# Designing a minibinder for a DUF3000 domain-containing protein

Our target is a DUF3000 domain-containing protein from Micrococcales.

Target sequence: MLLYDPMEPEPWGGRFRIVCFAQAPLETDIGLDPFLADVAWSWLVDALDARGANYVAASGTATKILSTGFGELARQGDGAQIELRASWTPLDAGIAAHVEGWSELLCMLAGLPPRSEGVTALPRRRSDRG

Starting minibinder: QYYYSLPLKVEFKKDDDDDSVTIKYKVYIYRDDDGDIVIVVILEKVTVRKNGKERNLNVYMIIYFYQ

Nothing here is measured in the laboratory: the structures and the effects on binding are all model predictions.

## Leucine 6 to phenylalanine, leucine 8 to methionine, valine 10 to isoleucine, methionine 61 to lysine

This fourfold mutation of the binder is predicted to compromise affinity for the target. Three substitutions stay hydrophobic, in strand 1 and the loop before it, while the fourth puts a charge on strand 5. Neither the start nor the mutant can be placed reliably on the target, so contacts offer no explanation. The starting sequence remains our working design, the best so far and the basis for the next mutant.

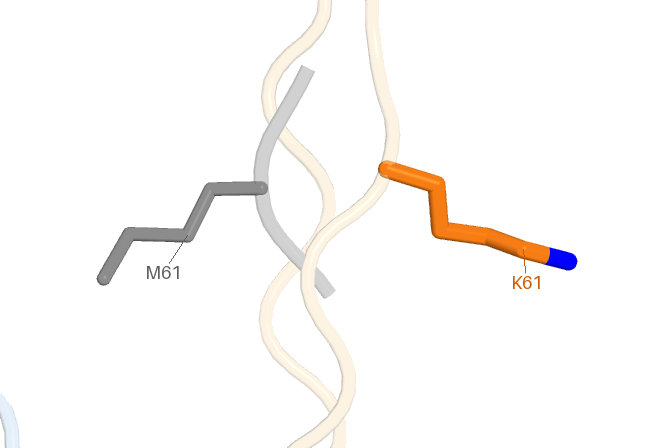
Methionine 61 to lysine, with the old binder laid onto the new pose, old side chain gray and new orange; target residues, blue in close-ups, are too distant to appear here. Throughout, dashed lines are the polar contacts of just the one model drawn; the text counts only contacts that most of the models share.

## Aspartate 17 to glutamate, methionine 61 to leucine

Per the model, this pair probably impairs recognition of the target. Both substitutions are conservative: a loop acid grows longer, and binder position 61 trades a flexible hydrophobic chain for a branched one. The pose is still uncertain, leaving the decline unexplained, and we keep neither.

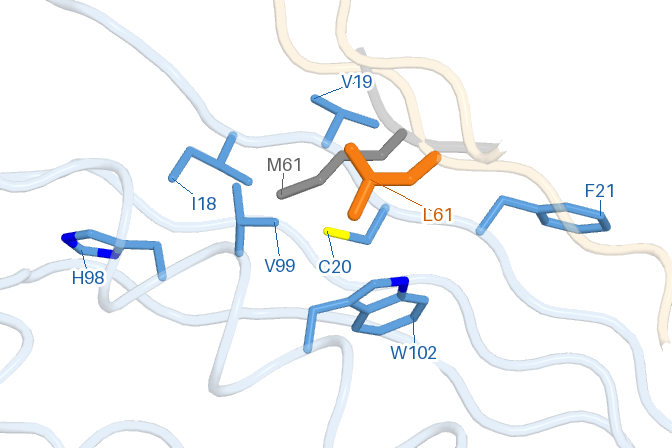
Methionine 61 to leucine, with target residues including Ile18, Cys20, Val99 and Trp102.

## Valine 21 to leucine, isoleucine 63 to glutamine

The prediction for these substitutions, in short: a setback. The binder gains a larger aliphatic side chain on strand 2 and swaps a hydrophobic one for an amide on strand 5. Without a trustworthy pose we cannot say which matters. We stay with the start.

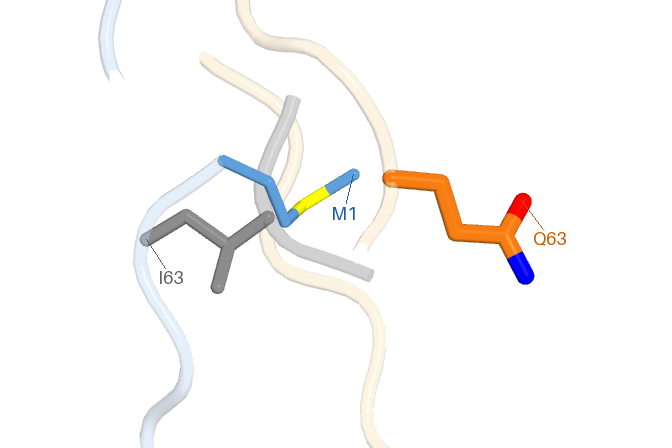
Isoleucine 63 to glutamine, with the old binder laid onto the new pose and target Met1 drawn.

## Leucine 43 to methionine, tyrosine 64 to phenylalanine

This mutant's predicted binding roughly parallels the working design's. We do get a pose to inspect. Binder Met43, on strand 3, grazes target Trp102 and Ser103, and binder Phe64, on strand 5, forms a backbone hydrogen bond with target Arg17. Such a bond needs no particular side chain, so it says little for phenylalanine. Neither substitution goes forward.

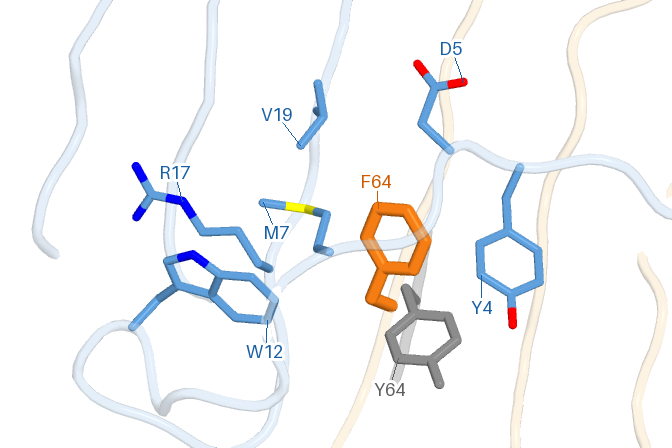
Tyrosine 64 to phenylalanine, with the old binder laid onto the new pose and target residues including Trp12, Arg17 and Val19.

## Lysine 14 to tyrosine, tyrosine 60 to isoleucine

The double mutation is expected to leave affinity about where it is. On binder strand 1, Tyr14 lies against target Leu112, Pro113 and Val119 and hydrogen-bonds to the Leu112 backbone. On strand 5, Ile60 pairs its backbone with target Phe21 and rests against that residue. These plausible contacts bring no clear advantage, so the working design stands.

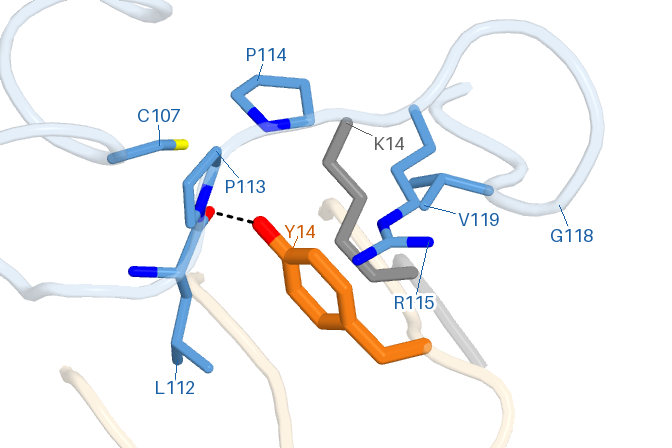
Lysine 14 to tyrosine, with target residues including Leu112, Pro113 and Val119.

## Asparagine 58 to glutamine

Per the model, asparagine 58 to glutamine probably leaves recognition much as it was. This strand 5 side chain keeps its amide and gains one methylene, and the binder's placement remains unresolved. We set the substitution aside.

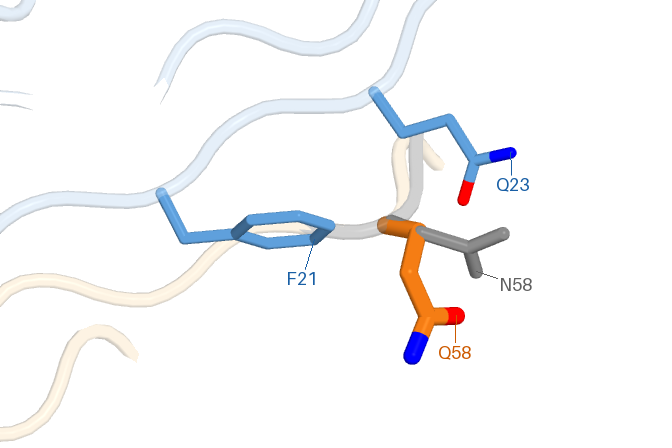
Asparagine 58 to glutamine, with target Phe21 and Gln23.

## Arginine 55 to tyrosine, valine 59 to threonine

The computed verdict on this pair: an improvement. Where the start has no dependable pose, binder Thr59 on strand 5 now sits against target Ala22 and hydrogen-bonds to the backbone of target Phe21. Threonine keeps valine's strand-friendly branching and adds a hydroxyl, which may suit a place beside a target strand. Binder Tyr55, on strand 4, only brushes target Ala110, though we cannot separate the two effects. Both enter the working design.

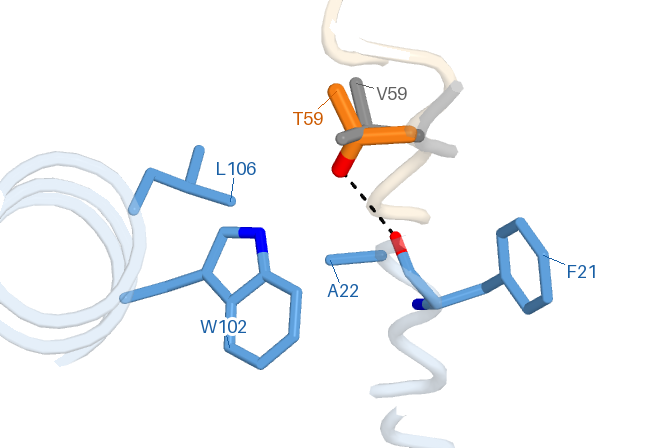
Valine 59 to threonine, with target Phe21, Ala22, Trp102 and Leu106.

## Lysine 14 to arginine, aspartate 15 to valine, valine 27 to isoleucine

In modelled binding, this mutant outperforms the working design. The pose shifts, and where binder Lys14 hardly reached target Leu112, Arg14 hydrogen-bonds to that residue's backbone, lies along target Cys107, Leu112 and Pro114, and forms a salt bridge with target Glu104. Arginine's broad guanidinium group can serve several partners at once, perhaps offsetting the like charge of target Arg51 nearby. Binder positions 15 and 27 make no lasting contact before or after. We carry all three forward.

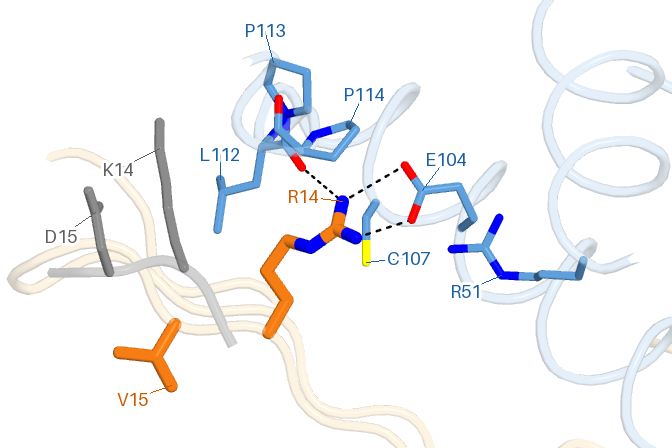
Lysine 14 to arginine and aspartate 15 to valine, with the old binder laid onto the new pose and target residues including Arg51, Glu104 and Leu112.

## Aspartate 19 to tyrosine, asparagine 58 to leucine, isoleucine 63 to lysine

This triple mutation is predicted to compromise affinity severely, and the pose becomes unreliable. In the working design, binder Asp19 leans on target Leu112, Asn58 hydrogen-bonds to target Gln23 through both backbone and side chain, and Ile63 meets target Ile18. Leucine cannot replace the amide's bond, and lysine brings charge to a hydrophobic contact. Either could contribute, as could the bulky tyrosine. We discard the set.

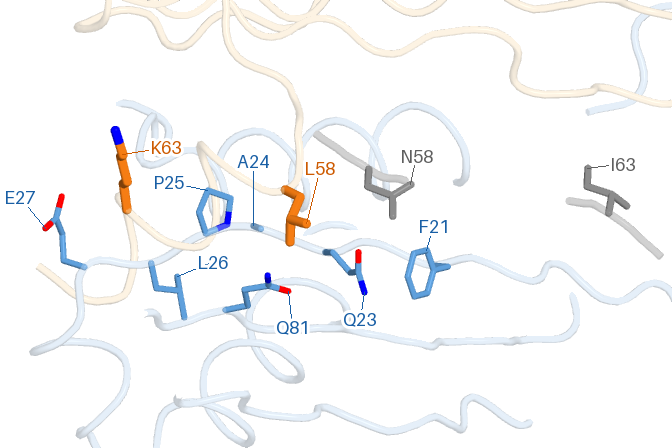
Asparagine 58 to leucine and isoleucine 63 to lysine, with the mutant laid onto the earlier pose and target residues including Phe21, Gln23 and Ala24.

## Valine 21 to isoleucine, tyrosine 66 to histidine

According to the model, these substitutions probably enhance recognition. Binder Ile21 keeps valine's contacts with target Cys107 and Leu112 and also reaches Leu106, so its extra carbon may fill space beside the target helix. Near the binder's end, His66 gives up tyrosine's backbone bond with target Arg15 and settles against target Phe16. Elsewhere, binder Val41 picks up target Val99, and binder Phe65 picks up target Asp92. The credit may be shared, and we adopt both substitutions.

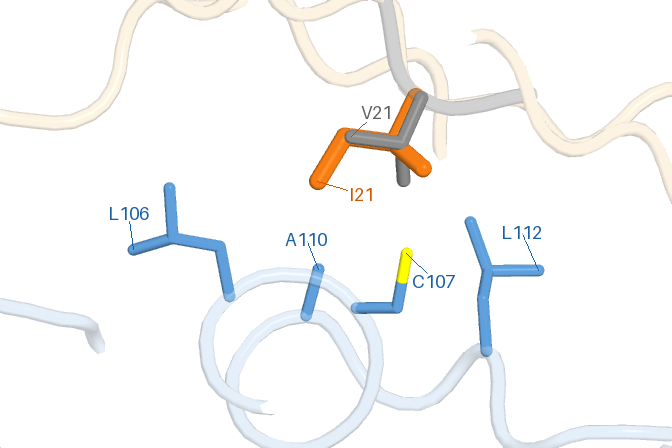
Valine 21 to isoleucine, with target Leu106, Cys107, Ala110 and Leu112.

## Arginine 14 to isoleucine, aspartate 16 to tyrosine, aspartate 17 to tyrosine, serine 20 to tyrosine

To sum up the prediction for this group: a large setback. Binder Ile14 merely skims target Cys107 and Pro113, without arginine's salt bridge or hydrogen bond. Of the new tyrosines, only Tyr16 makes firm contact, with target Pro113. Binder Phe12 moves from target Cys107 to Val99 and Glu100, and binder Tyr64 gains a backbone bond to target Arg17. A reasonable reading is that these gains cannot replace arginine's network. The working design is unchanged.

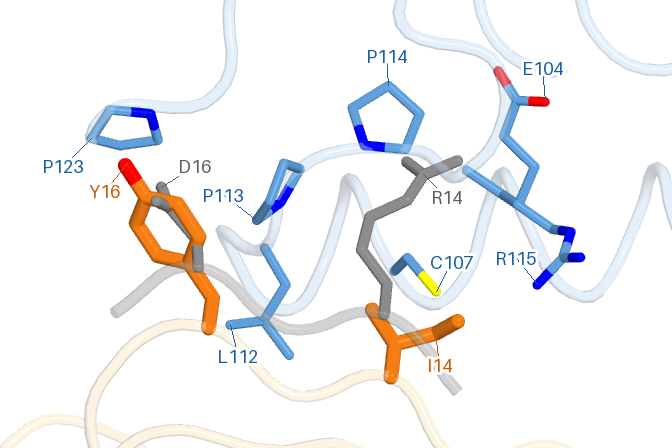
Arginine 14 to isoleucine and aspartate 16 to tyrosine, with target residues including Glu104, Cys107 and Pro113.

## Isoleucine 39 to phenylalanine, tyrosine 60 to threonine, isoleucine 62 to aspartate, histidine 66 to asparagine

This mutant is predicted to outperform the working design in binding. In a shifted pose, binder Phe39 on strand 3 keeps the contact with target Ile95 and extends to Ala93. Binder Thr60 and Asp62 preserve the backbone bonds to target Phe21 and Val19, although tyrosine's packing against Phe21 goes. Working through the backbone may be why these positions accept polar residues.

Binder Asn66 still meets target Phe16, adds contact with Arg15, and hydrogen-bonds to the target backbone at Gly14 and Arg15. Binder Asp36 gains a salt bridge to that same arginine, and binder Thr59 now bonds to target Trp102 and touches Leu106, while binder Val41 and Phe65 lose contacts. No single cause is isolated, and all four substitutions go forward.

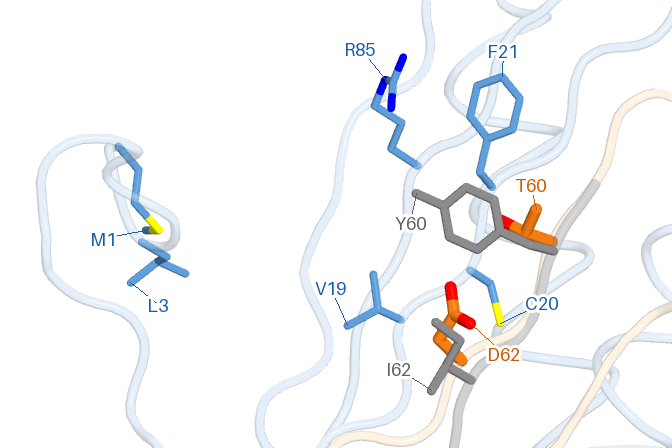
Tyrosine 60 to threonine and isoleucine 62 to aspartate, with target residues including Val19, Cys20 and Phe21.

## Arginine 14 to lysine, phenylalanine 39 to threonine

The double mutation sharply compromises predicted affinity. Binder Lys14 keeps the positive charge, yet retains only the contact with target Cys107, which suggests that arginine's shape and hydrogen bonding matter too. But the small Thr39 also loses hold of target Ala93 and Ile95, so we cannot blame lysine alone. Binder Asp36 and Thr59 lose their bonds to target Arg15 and Trp102 as well. We keep Arg14 and Phe39.

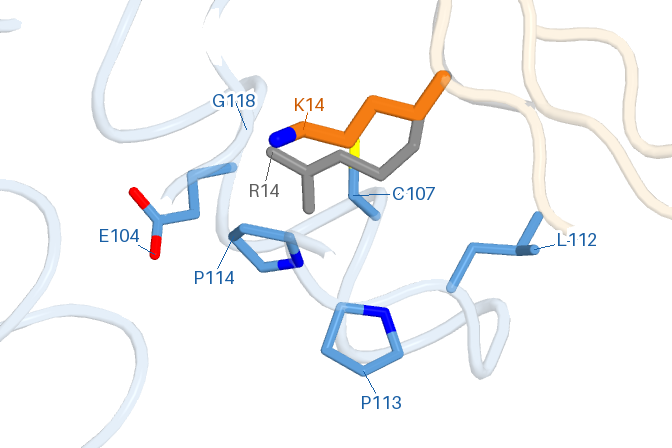
Arginine 14 to lysine, with target residues including Glu104, Cys107 and Leu112.

## Serine 20 to tryptophan, isoleucine 21 to aspartate, leucine 57 to asparagine

Per the model, this combination probably impairs recognition badly, and no dependable pose remains. Beforehand, binder Ser20 just grazes target Leu112, Ile21 nestles among target Leu106, Cys107 and Leu112, and the loop residue Leu57 covers target Ala24. Burying aspartate's charge in that hydrophobic patch would likely be costly, though the polar asparagine and large tryptophan may also contribute. We take none of them.

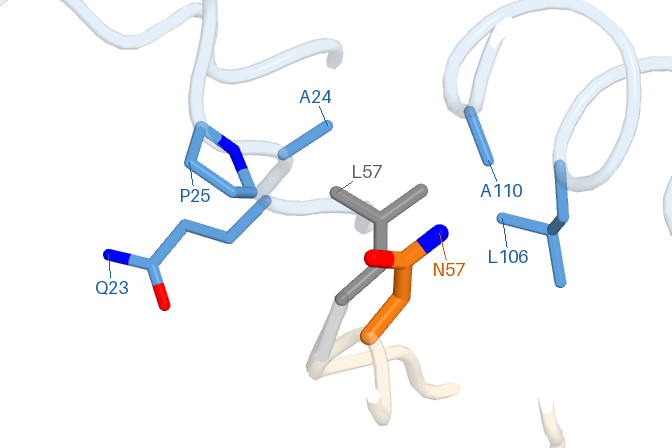
Leucine 57 to asparagine, with target residues including Ala24, Pro25 and Leu106.

## Leucine 43 to phenylalanine

The predicted result for leucine 43 to phenylalanine: an improvement. Here we can credit a single substitution. Binder Leu43 scarcely reaches target Trp102 and Leu106, whereas Phe43 sits against Val99 and Trp102 on the target helix. Methionine here made only glancing contact in an earlier background, so a broad, rigid ring may fill the space better.

The neighbors adjust too. Binder Ile27, Phe39 and Val41 gain contacts with target Ala96, Phe16 and Val99, respectively, while binder Phe12 and Tyr25 let go of target Ser103, and Ile21 of target Leu106. Phe43 joins the working design.

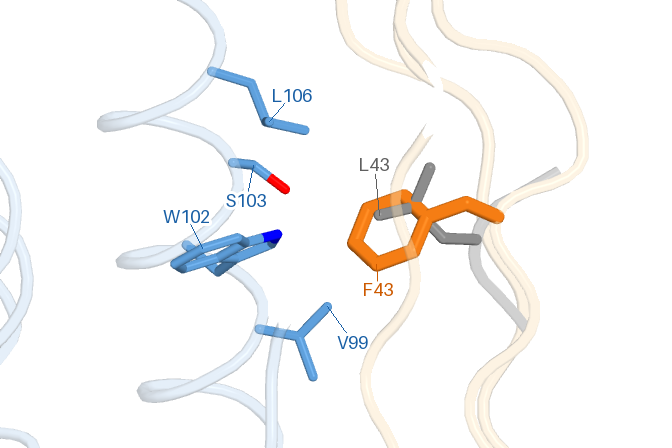
Leucine 43 to phenylalanine, with target Val99, Trp102, Ser103 and Leu106.

## Lysine 50 to tyrosine, isoleucine 63 to glutamate

This mutant's computed binding falls far below the working design's, and its placement is uncertain. We have removed binder Lys50, on strand 3, which hydrogen-bonds to the backbone of target Gly111, and binder Ile63, which fits among target Phe16, Ile18 and Ile95. Glutamine, lysine and glutamate at position 63 all appear in losing mutants. That fits a need for a hydrophobic side chain, although none is tested alone. We drop both substitutions.

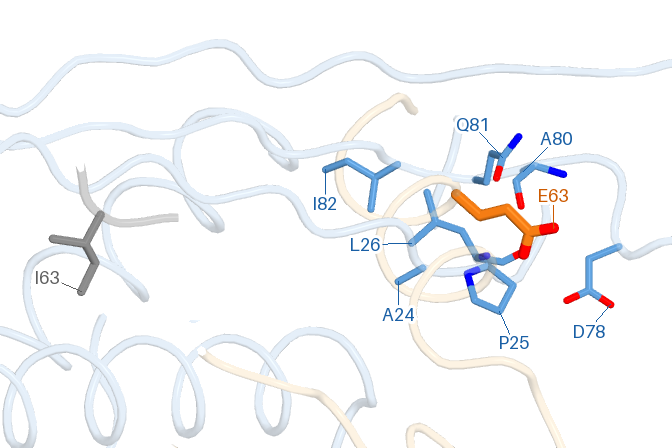
Isoleucine 63 to glutamate, with the mutant laid onto the earlier pose and target residues including Ala24, Leu26 and Gln81.

## Tyrosine 2 to arginine, arginine 31 to lysine, methionine 61 to lysine, aspartate 62 to glycine

This fourfold mutation is expected to compromise affinity heavily. Binder positions 2 and 31 have no stable target contact either way. Binder Met61, however, lies among target Ile18, Cys20, Trp88, Val99 and Trp102, and Lys61 holds on to none of them. Binder Gly62 loses the backbone bond to target Val19, and the pose shifts. Plausibly the charge is unwelcome in that hydrophobic cluster, while flexible glycine loosens the strand. We keep the working design.

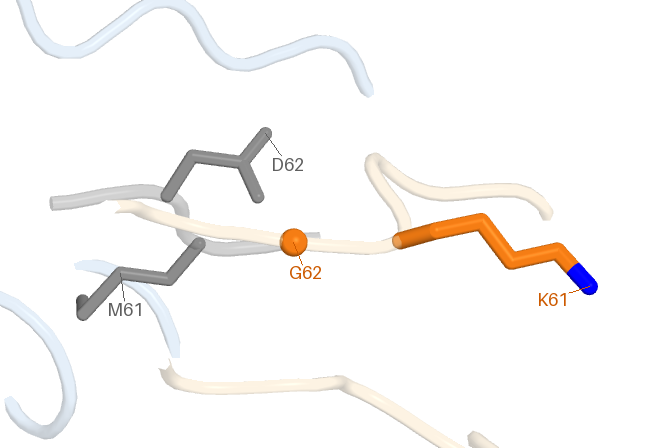
Methionine 61 to lysine and aspartate 62 to glycine, with the old binder laid onto the new pose and no target residue near enough to draw.

## What this target wants from a binder

Our best design is the one completed by leucine 43 to phenylalanine. It is predicted to bind far better than the start, with a confidently modelled interface. Its accumulated substitutions give it Arg14, Val15, Ile21, Ile27, Phe39, Phe43, Tyr55, Thr59, Thr60, Asp62 and Asn66.

Final sequence: QYYYSLPLKVEFKRVDDDDSITIKYKIYIYRDDDGDIVFVVIFEKVTVRKNGKEYNLNTTMDIYFNQ

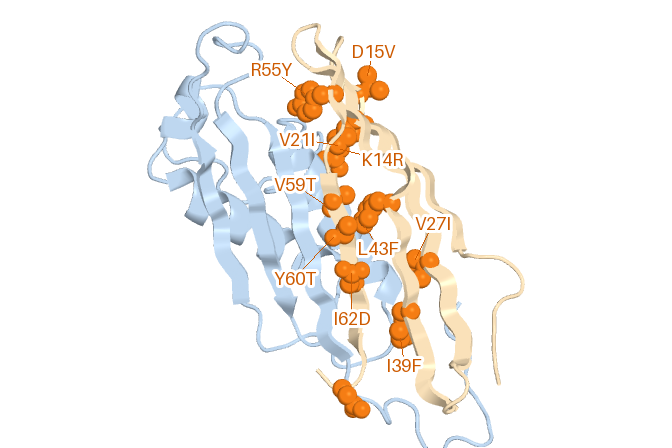
The whole final complex, with the target pale blue, the binder pale orange and side chains that differ from the start as orange spheres.

The predictions favor, first, a binder strand paired with the target's own. Binder positions 58, 60, 62, 64 and 66 make backbone bonds to target Gln23, Phe21, Val19, Arg17 and Arg15, and can carry polar side chains. Between them, the favored residues are threonine at 59, hydrogen-bonding to target Phe21 and Trp102, and hydrophobic methionine at 61 and isoleucine at 63.

Second, they favor hydrophobic cover for the target helix and its surroundings: aromatic rings at binder positions 39 and 43, and isoleucine at 21. Third, they favor arginine at binder position 14, linking target Glu104 to the loop around Leu112. Only the gain from Phe43 is isolated; the other preferences are inferred from grouped substitutions and their contacts.

What the predictions discourage is charge at binder positions 21, 61 and 63, a small polar residue at 39, glycine within the pairing strand, and giving up Arg14, even for lysine. Hydrophobicity alone is no guarantee, since leucine at 21 and at 61 also appears in losing mutants. The favored binder keeps its backbone pairing and fits each side chain to the shape of the surface it covers.